# Changing a minibinder against a Burkholderiales HTH cro/C1-type domain-containing protein

Target sequence: MQLYEIGWAVAKRRTELDLTQAQLARLAGLSRFTVNQLETGKLKDLGINKLIALLSVLGIELTVKRRSEQKGLRKTAVSANVSYKGHLTEHLLANALATGQIPQGCESQLSVILDEVPVPVVVKAVEEAAKHAGTQPRKIWKNLATWSKDLHLYRKVWA

Starting binder, 77 residues: NEEDEEEAEDLREDIDIFMPMFKEAKSLSRKREVLKVVLRLLRRIARVAPPGQVAEYKKWAAEVARELRRVERLAAQ

Structure prediction before any mutation:
């Protein structure tokens, strides 16, 4: 879920209610500029309390759910393979995460995973790999930290 | 329908993966390959998106196509 997707839902609900952006802004305690920037996808950030107030006016409920379906290993492997077709499978990735051993010829894909693949996707892959191998996630975090040091990455979030 | 809604959600998730990867990619070659994937996904999602969103996805696809052409020109230098 991205802020621009929420902005689209806001515009749709506002229009369904025959509200102008100015009217919605007043009802929600926001500036008209903020509502416009949100709806047009230009807003970079909005405080959670402000977002909840806006959504409440529109009859939209914001809930917290942990996803039951996870494709972290698949999406991570597919994403990492964009320039390297077919070499890192999700099975090979799961085993590498669990054991700390980089599959032969996959150093570039692992560097992409650690530098470029969105952190939430990698976190899901870690959870999946731990379950598949019957190991603790903390072992896999240690493996990522070691890879981050050994592969000389730009993104310094794994150590 | 329900199948279209599920496909649209999966495609949005993939777009949300590849867009940050474009920003993080370190070479023009990587940027080019990632943008090709994003463009394909945007065109696919426009086919299954609710009618109120189709125009926005097509507009976004046009923006990505322009960025892809820019990256390809830079890579050719």
């Amino acid at each position: 879920m991205q802020l621009y997707e929420i902005g689209w839902a806001v515009a749709k609900r506002r229009t369904e209610l025959d509200l102008t952006q100015a009217q919605l802004a007043r009802l929600a305690g926001l500036s008209r500029f903020t509502v416009n920037q949100l709806e047009t996808g230009k807003l970079k950030d909005l405080g959670i309390n402000k977002l909840i107030a806006l959504l409440s006016v529109l009859g939209i409920e914001l809930t917290v759910k942990r996803r039951s379906e996870q494709k972290g290993l698949r999406k991570t492997a597919v994403s990492a393979n964009v320039s390297y077709k077919g070499h890192l499978t999700e099975h090979l990735l799961a085993n590498a995460l669990a054991t700390g051993q980089i599959p032969q010829g996959c150093e570039s894909q692992l560097s992409v995973i650690l530098d470029e693949v969105p952190v939430p996707v990698v976190v899901k892959a870690v959870e999946e790999a731990a379950k598949h191998a019957g190991t603790q996630p903390r072992k896999i975090w240690k493996n990522l930290a070691t890879w981050s040091k050994d592969l000389h990455l730009y993104r310094k979030v794994w150590a | 329908n329900e199948e279209d809604e599920e496909e649209a959600e999966d495609l949005r998730e993939d777009i949300d993966i590849f867009m940050p990867m474009f920003k993080e990619a370190k070479s023009l070659s990587r940027k080019r390959e990632v943008l090709k994937v994003v463009l394909r996904l945007l065109r696919r999602i426009a086919r299954v998106a609710p009618p109120g969103q189709v125009a926005e996805y097509k507009k976004w696809a046009a923006e990505v196509a322009r960025e892809l052409r820019r990256v390809e020109r830079l890579a050719a230098q």

The site includes the target's Lys75, Ser79, Val82 and Ser83, its stretch from Asp115 to Val121, and residues near its N-terminus. All structures and binding effects here are computed by a model, not measured. Residues belong to the binder unless marked as the target's.

## Step 1

Problem: Is Ile17Ser worth pursuing for binding?

Solution: No, it is predicted to bind far worse. Ile17, in helix 1, rests against target Lys75, Pro118 and Val121. With serine, the model finds no reliable placement, probably because a small polar side chain cannot cover this largely nonpolar patch.

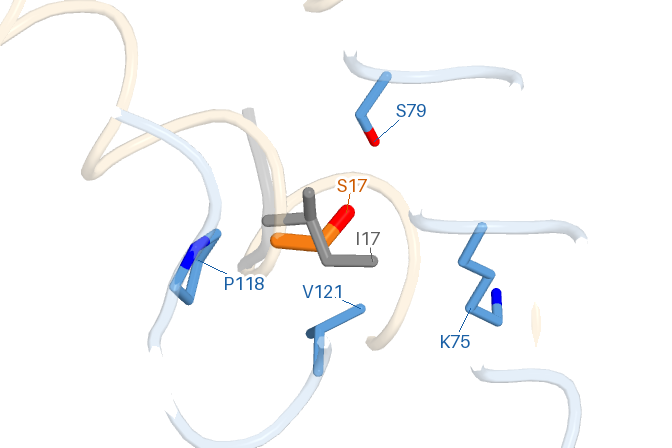
Ile17Ser overlaid on the earlier pose, with the old side chain gray, the new orange, and target Lys75, Pro118 and Val121 blue. Dashes in these pictures mark polar contacts in a single prediction; the discussion ignores those that don't recur across predictions.

## Step 2

Problem: Is Arg30Lys/Glu33Lys likely to harm binding?

Solution: Yes, harm is predicted. In helix 2, Arg30 hydrogen-bonds to target Ser83 and forms a salt bridge with target Glu116, while Glu33 only grazes the surface. The variant's placement is uncertain. Lysine may not replace arginine's several hydrogen-bond donors, though either change could be responsible.

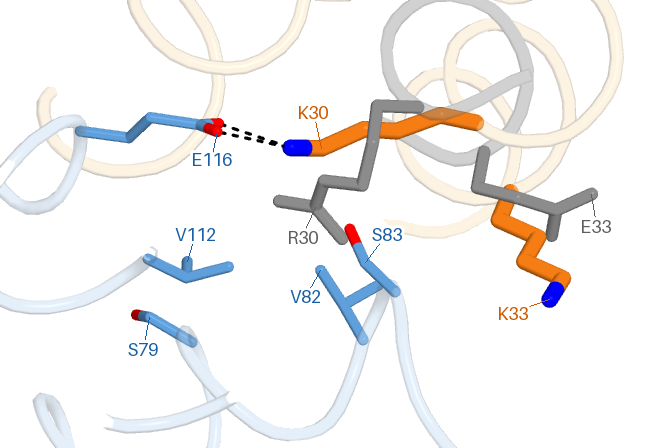
Arg30Lys/Glu33Lys beside target Val82, Ser83 and Glu116.

## Step 3

Problem: Does Glu24Arg enhance predicted affinity over the best design so far?

Solution: Yes, predicted affinity rises, and the change is kept. Glu24, in helix 1, lay against target Glu116. Arginine retains that contact, hydrogen-bonds to the target's Asp115 backbone and meets its Arg155. Replacing an acid beside acidic residues plausibly outweighs repulsion between the arginines.

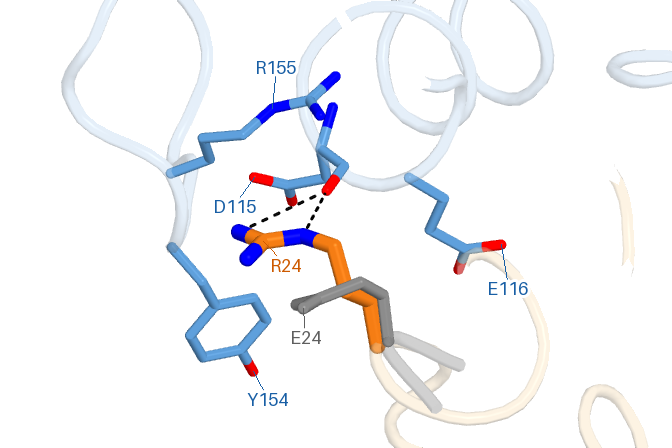
Glu24Arg beside target Asp115, Glu116 and Arg155.

## Step 4

Problem: Is Glu13Gln/Glu33Asp a help, a hindrance or neither?

Solution: A predicted help, and both changes carry forward. Position 13 remains at the fringe, whereas the shorter Asp33 gains a hydrogen bond to target Ser83. That bond may explain the gain, but neither change is tested alone.

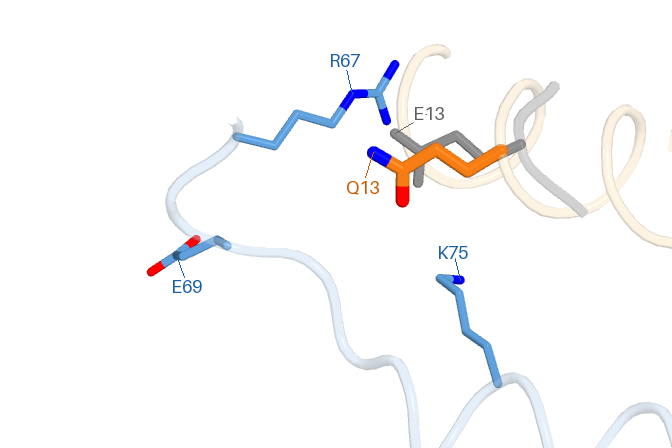
Glu13Gln beside target Arg67, Glu69 and Lys75.

## Step 5

Problem: Is Asp14Pro/Glu56Thr an upgrade over the best design so far?

Solution: No, it is a predicted downgrade. Position 14 loses its salt bridge to target Lys75, as does Asp10, and proline may also distort helix 1. In helix 3, Thr56 meets target Trp8 as glutamate did.

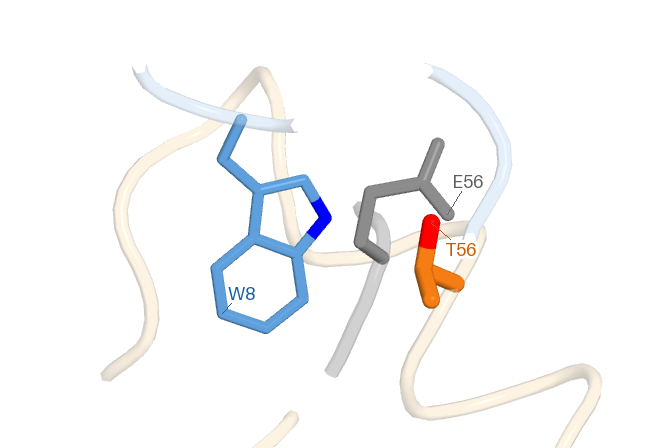
Glu56Thr beside target Trp8.

## Step 6

Problem: Does Met21Phe/Arg30Lys give the target a stronger partner?

Solution: No, a far weaker one is predicted. Met21 nestled against target Ser79, Glu116 and Val117. The binder now sits differently, with both new residues against target Trp8 and Lys30 paired with target Glu5. A rigid ring may fit the original site less well than flexible methionine, but the two changes cannot be separated.

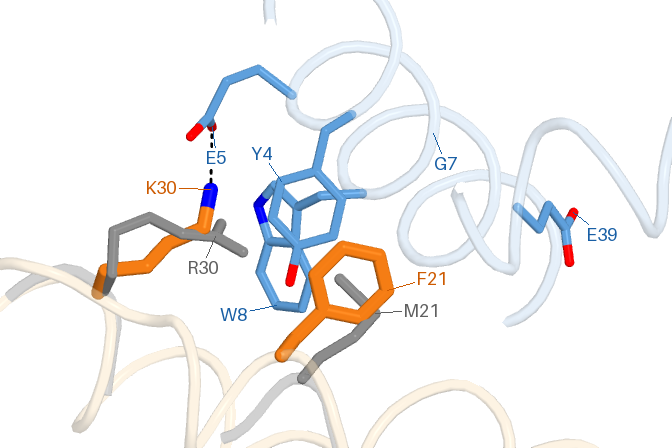
Met21Phe/Arg30Lys beside target Tyr4, Glu5 and Trp8, with the old binder overlaid on the variant's pose.

## Step 7

Problem: Is Arg12Leu/Arg24Lys worth pursuing?

Solution: No, predicted binding is far worse. Leu12 gives up a salt bridge to target Glu5. Lys24 loses the hydrogen bond to target Asp115 yet stays near target Arg155, so it may retain the repulsion with less compensation.

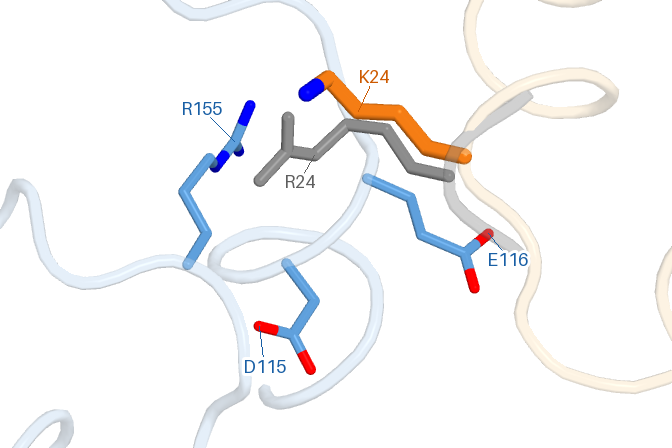
Arg24Lys beside target Asp115, Glu116 and Arg155.

## Step 8

Problem: Is Arg12His/Met21His likely to be harmful?

Solution: Yes, severe harm is predicted. Arg12 paired with target Glu5, and Met21 lay against target Val117 and its neighbours. The variant has no dependable pose. Histidine, polar and mostly uncharged, may supply neither arginine's charge nor methionine's nonpolar fit.

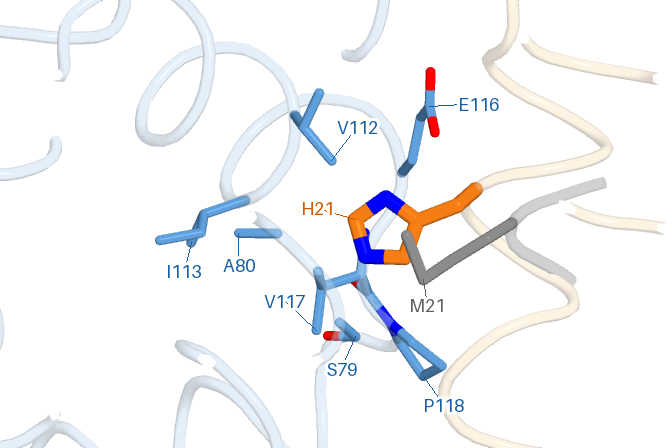
Met21His overlaid on the earlier pose, beside target Ser79, Glu116 and Val117.

## Step 9

Problem: Does Phe18Leu/Asp33Gln enhance computed affinity?

Solution: No, computed affinity falls sharply. Phe18 covered target Ser79 and Val82, while the smaller leucine scarcely reaches that valine, and Val37 loses its contact there too. Gln33 lacks aspartate's hydrogen bond to target Ser83. Both changes plausibly loosen the same patch.

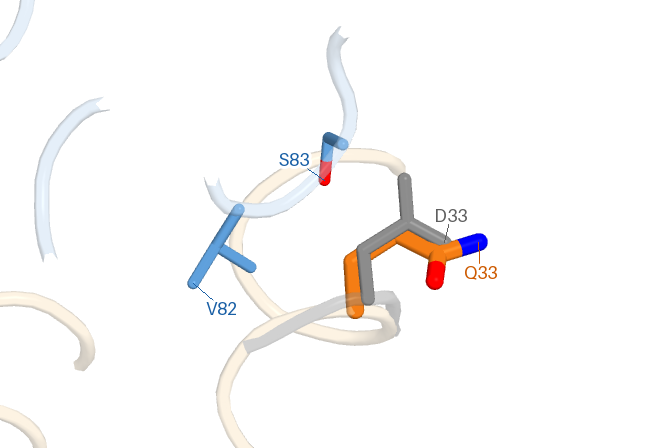
Asp33Gln beside target Val82 and Ser83.

## Step 10

Problem: What is the verdict on Asp10Glu/Arg12Asn: help, hindrance or neither?

Solution: Neither, by prediction, and the pair is not kept. Helix 1 loses salt bridges to target Lys75 and Glu5, suggesting that these two are dispensable. This points tentatively to Lys24 as the larger problem in step 7.

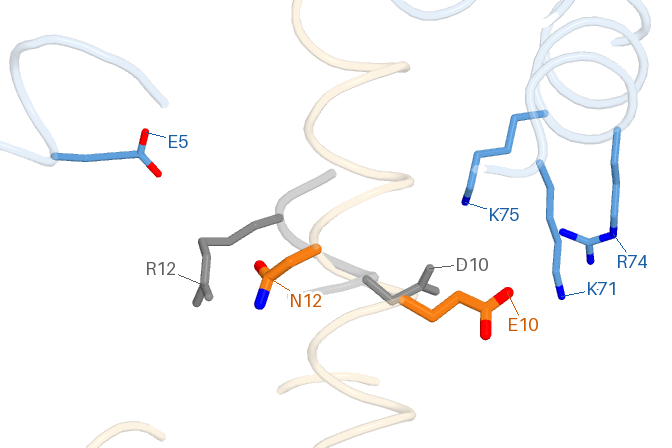
Asp10Glu/Arg12Asn beside target Glu5, Lys71 and Lys75.

## Step 11

Problem: Is Val34Asn/Glu56Gln an upgrade?

Solution: Yes, it is a predicted upgrade, and both changes stay. Val34, in helix 2, only brushed target Val82, whereas asparagine's amide hydrogen-bonds to target Glu116. Gln56 remains against target Trp8, and Gln13 gains a hydrogen bond to target Glu69. The added bonds may help, but the credit belongs to the pair.

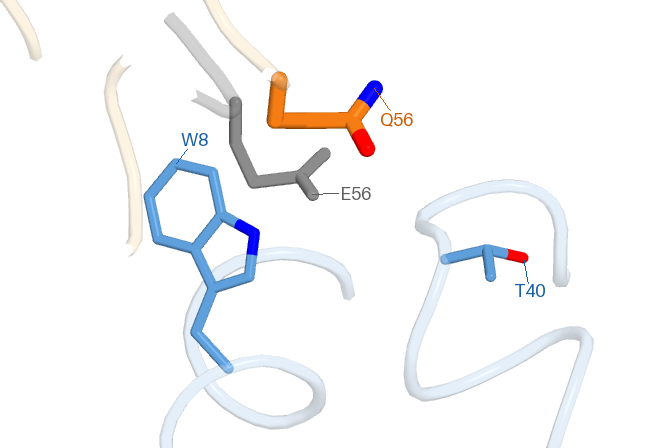
Glu56Gln beside target Trp8 and Thr40.

## Step 12

Problem: Does Arg30Phe/Gln56Ser make a stronger partner than the best design so far?

Solution: No, a much weaker one in the model. The binder shifts, placing Phe30 against target Trp8, which position 56 no longer contacts. Phenylalanine cannot reproduce Arg30's polar bonds to target Ser83 and Glu116, a likely contributor.

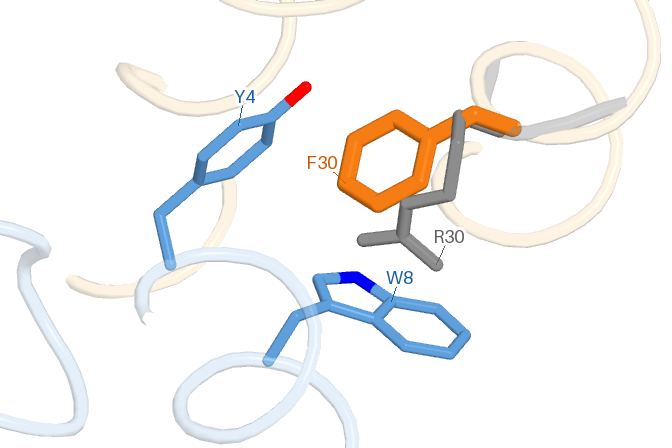
Arg30Phe beside target Tyr4 and Trp8, with the old binder overlaid on the variant's pose.

## Step 13

Problem: Is Ile17Phe/Asp33Gly worth pursuing?

Solution: No, it is expected to bind far worse, and no clear pose emerges. Phenylalanine may crowd isoleucine's place by target Pro118 and Val121. Glycine removes the side chain that bonded to target Ser83 and may destabilize helix 2.

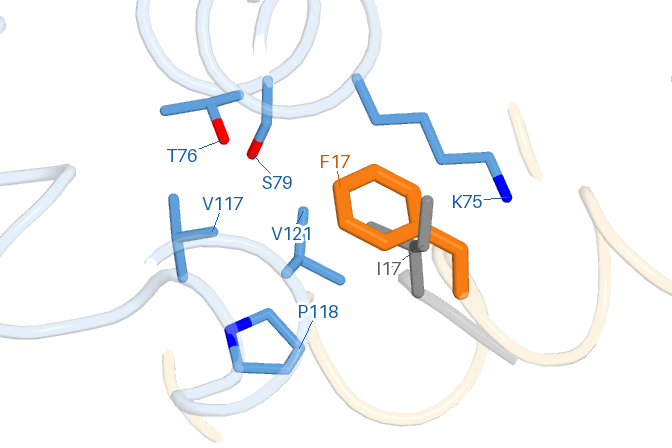
Ile17Phe beside target Lys75, Pro118 and Val121.

## Step 14

Problem: Is Asp16Thr likely to harm binding?

Solution: No, it is predicted to be neutral, and it is not adopted. Threonine preserves helix 1's contact with target Gln2 and removes a negative charge near target Glu5. That repulsion apparently matters little.

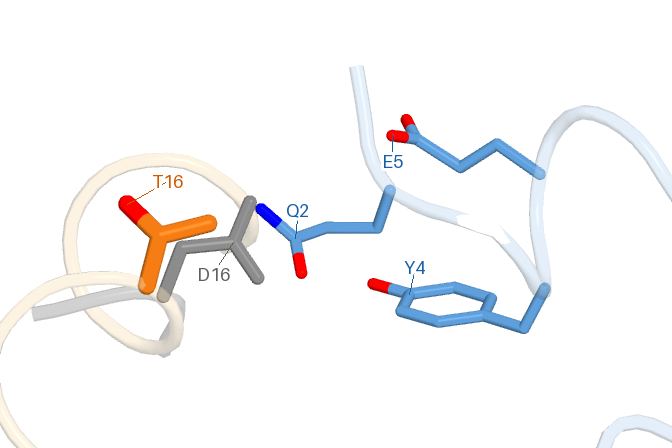
Asp16Thr beside target Gln2, Tyr4 and Glu5.

## Step 15

Problem: Does Ile17Tyr/Met21Arg enhance modelled affinity?

Solution: No, modelled affinity is greatly diminished, and the binder cannot be placed reliably. The original residues cover target Val117, Pro118 and Val121 between them. A bulky phenol and a charged group probably suit that nonpolar surface poorly.

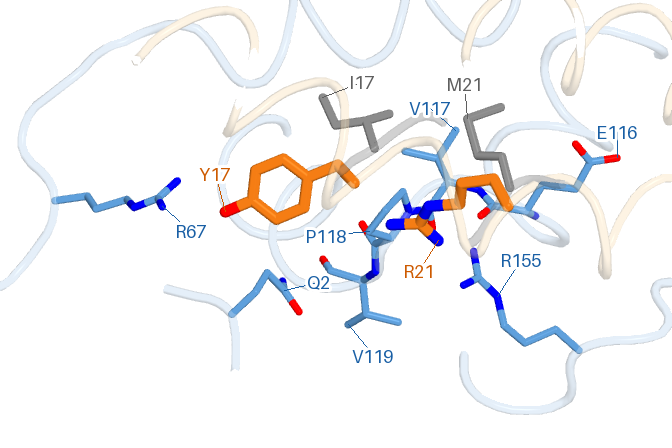
Ile17Tyr/Met21Arg overlaid on the earlier pose, beside target Glu116, Val117 and Pro118.

## Step 16

Problem: Does Gln13Asp/Met21Ala help, hinder or do neither?

Solution: It is predicted to hinder. Asp13 trades a hydrogen bond with target Glu69 for a salt bridge with target Arg67. Ala21 reaches target Glu116 but no longer the target's Ser79 or Val117, and Ile17 loses target Pro118. The reduced packing may outweigh the new bridge.

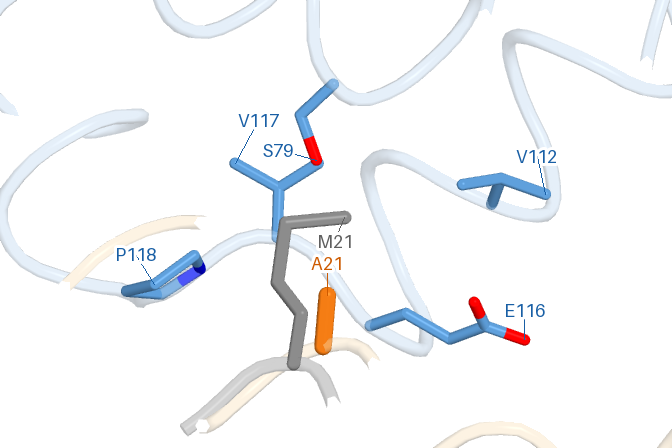
Met21Ala beside target Ser79, Glu116 and Val117.

## Step 17

Problem: Is Ile17Phe/Tyr57Val an upgrade?

Solution: No, it is a large predicted downgrade, with no trustworthy pose. Phenylalanine may again fit poorly by target Pro118, while valine removes a ring in helix 3 that leaned on target Trp8. Either could be responsible.

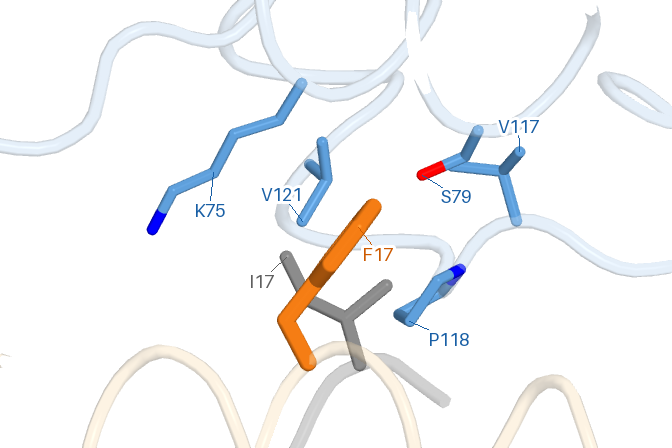
Ile17Phe beside target Lys75, Pro118 and Val121.

## Step 18

Problem: Does Ala25Lys give the target a stronger partner?

Solution: No, a far weaker one is predicted. Ala25, in the loop after helix 1, hardly met target Glu116, and lysine forms a salt bridge with it. However, Arg30 exchanges target Ser83 and Val112 for target Tyr84, and Pro20 leaves target Pro118. The new bridge seems to disturb more valuable contacts.

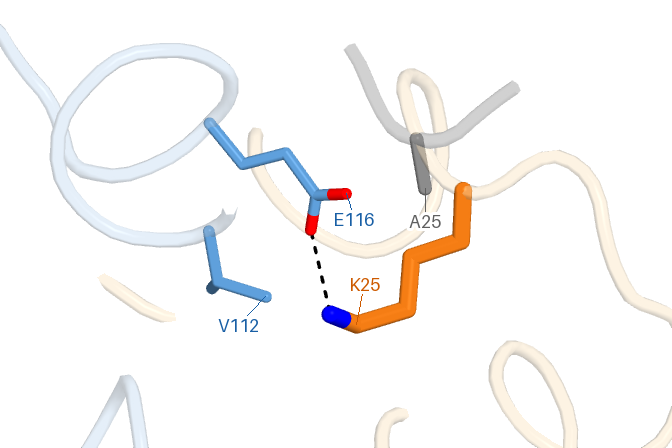
Ala25Lys beside target Val112 and Glu116.

## Step 19

Problem: Is Arg30Val worth pursuing?

Solution: No, computed binding is far worse, and the pose is uncertain. Short, nonpolar valine cannot link target Ser83 and Glu116 as arginine does. This single change supports the inference that Arg30 is an anchor.

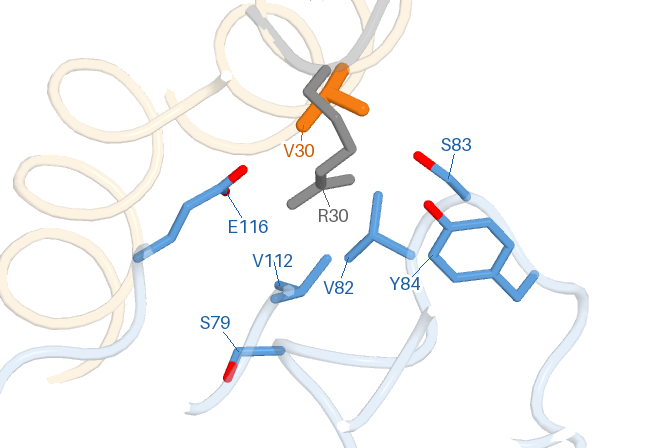
Arg30Val overlaid on the earlier pose, beside target Ser83, Val112 and Glu116.

## The best design and what the target wants

The best design carries Glu13Gln/Glu24Arg/Glu33Asp/Val34Asn/Glu56Gln. It is predicted to bind far better than the start, with a confidently modelled interface.

Final sequence: NEEDEEEAEDLRQDIDIFMPMFKRAKSLSRKRDNLKVVLRLLRRIARVAPPGQVAQYKKWAAEVARELRRVERLAAQ

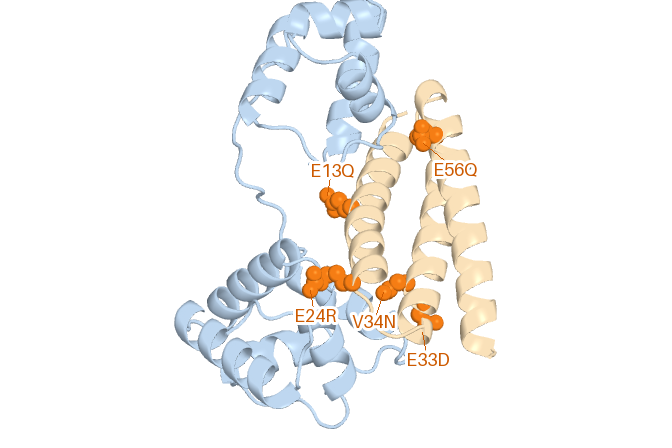
The final complex, with the target pale blue, the binder pale orange and the changed side chains as orange spheres.

The predictions favor a nonpolar face on helix 1, with branched Ile17 against target Pro118 and Val121, aromatic Phe18 over target Val82, and flexible Met21 against target Val117. Only Ile17 among these is tested alone.

Around that face they favor polar side chains: Arg30 linking target Ser83 and Glu116, and Arg24 reaching the target's Asp115 backbone. Paired changes also support Asp33 and Asn34 as short hydrogen-bonding partners. Helix 3 covers target Trp8, though its contribution is not isolated, and positions 10, 12 and 16 appear to tolerate some polar replacements.

The predictions argue against shrinking Ile17, replacing Arg30 or putting lysine at position 25. With less certainty, they also disfavor rings at 17, replacing Met21, and proline at 14.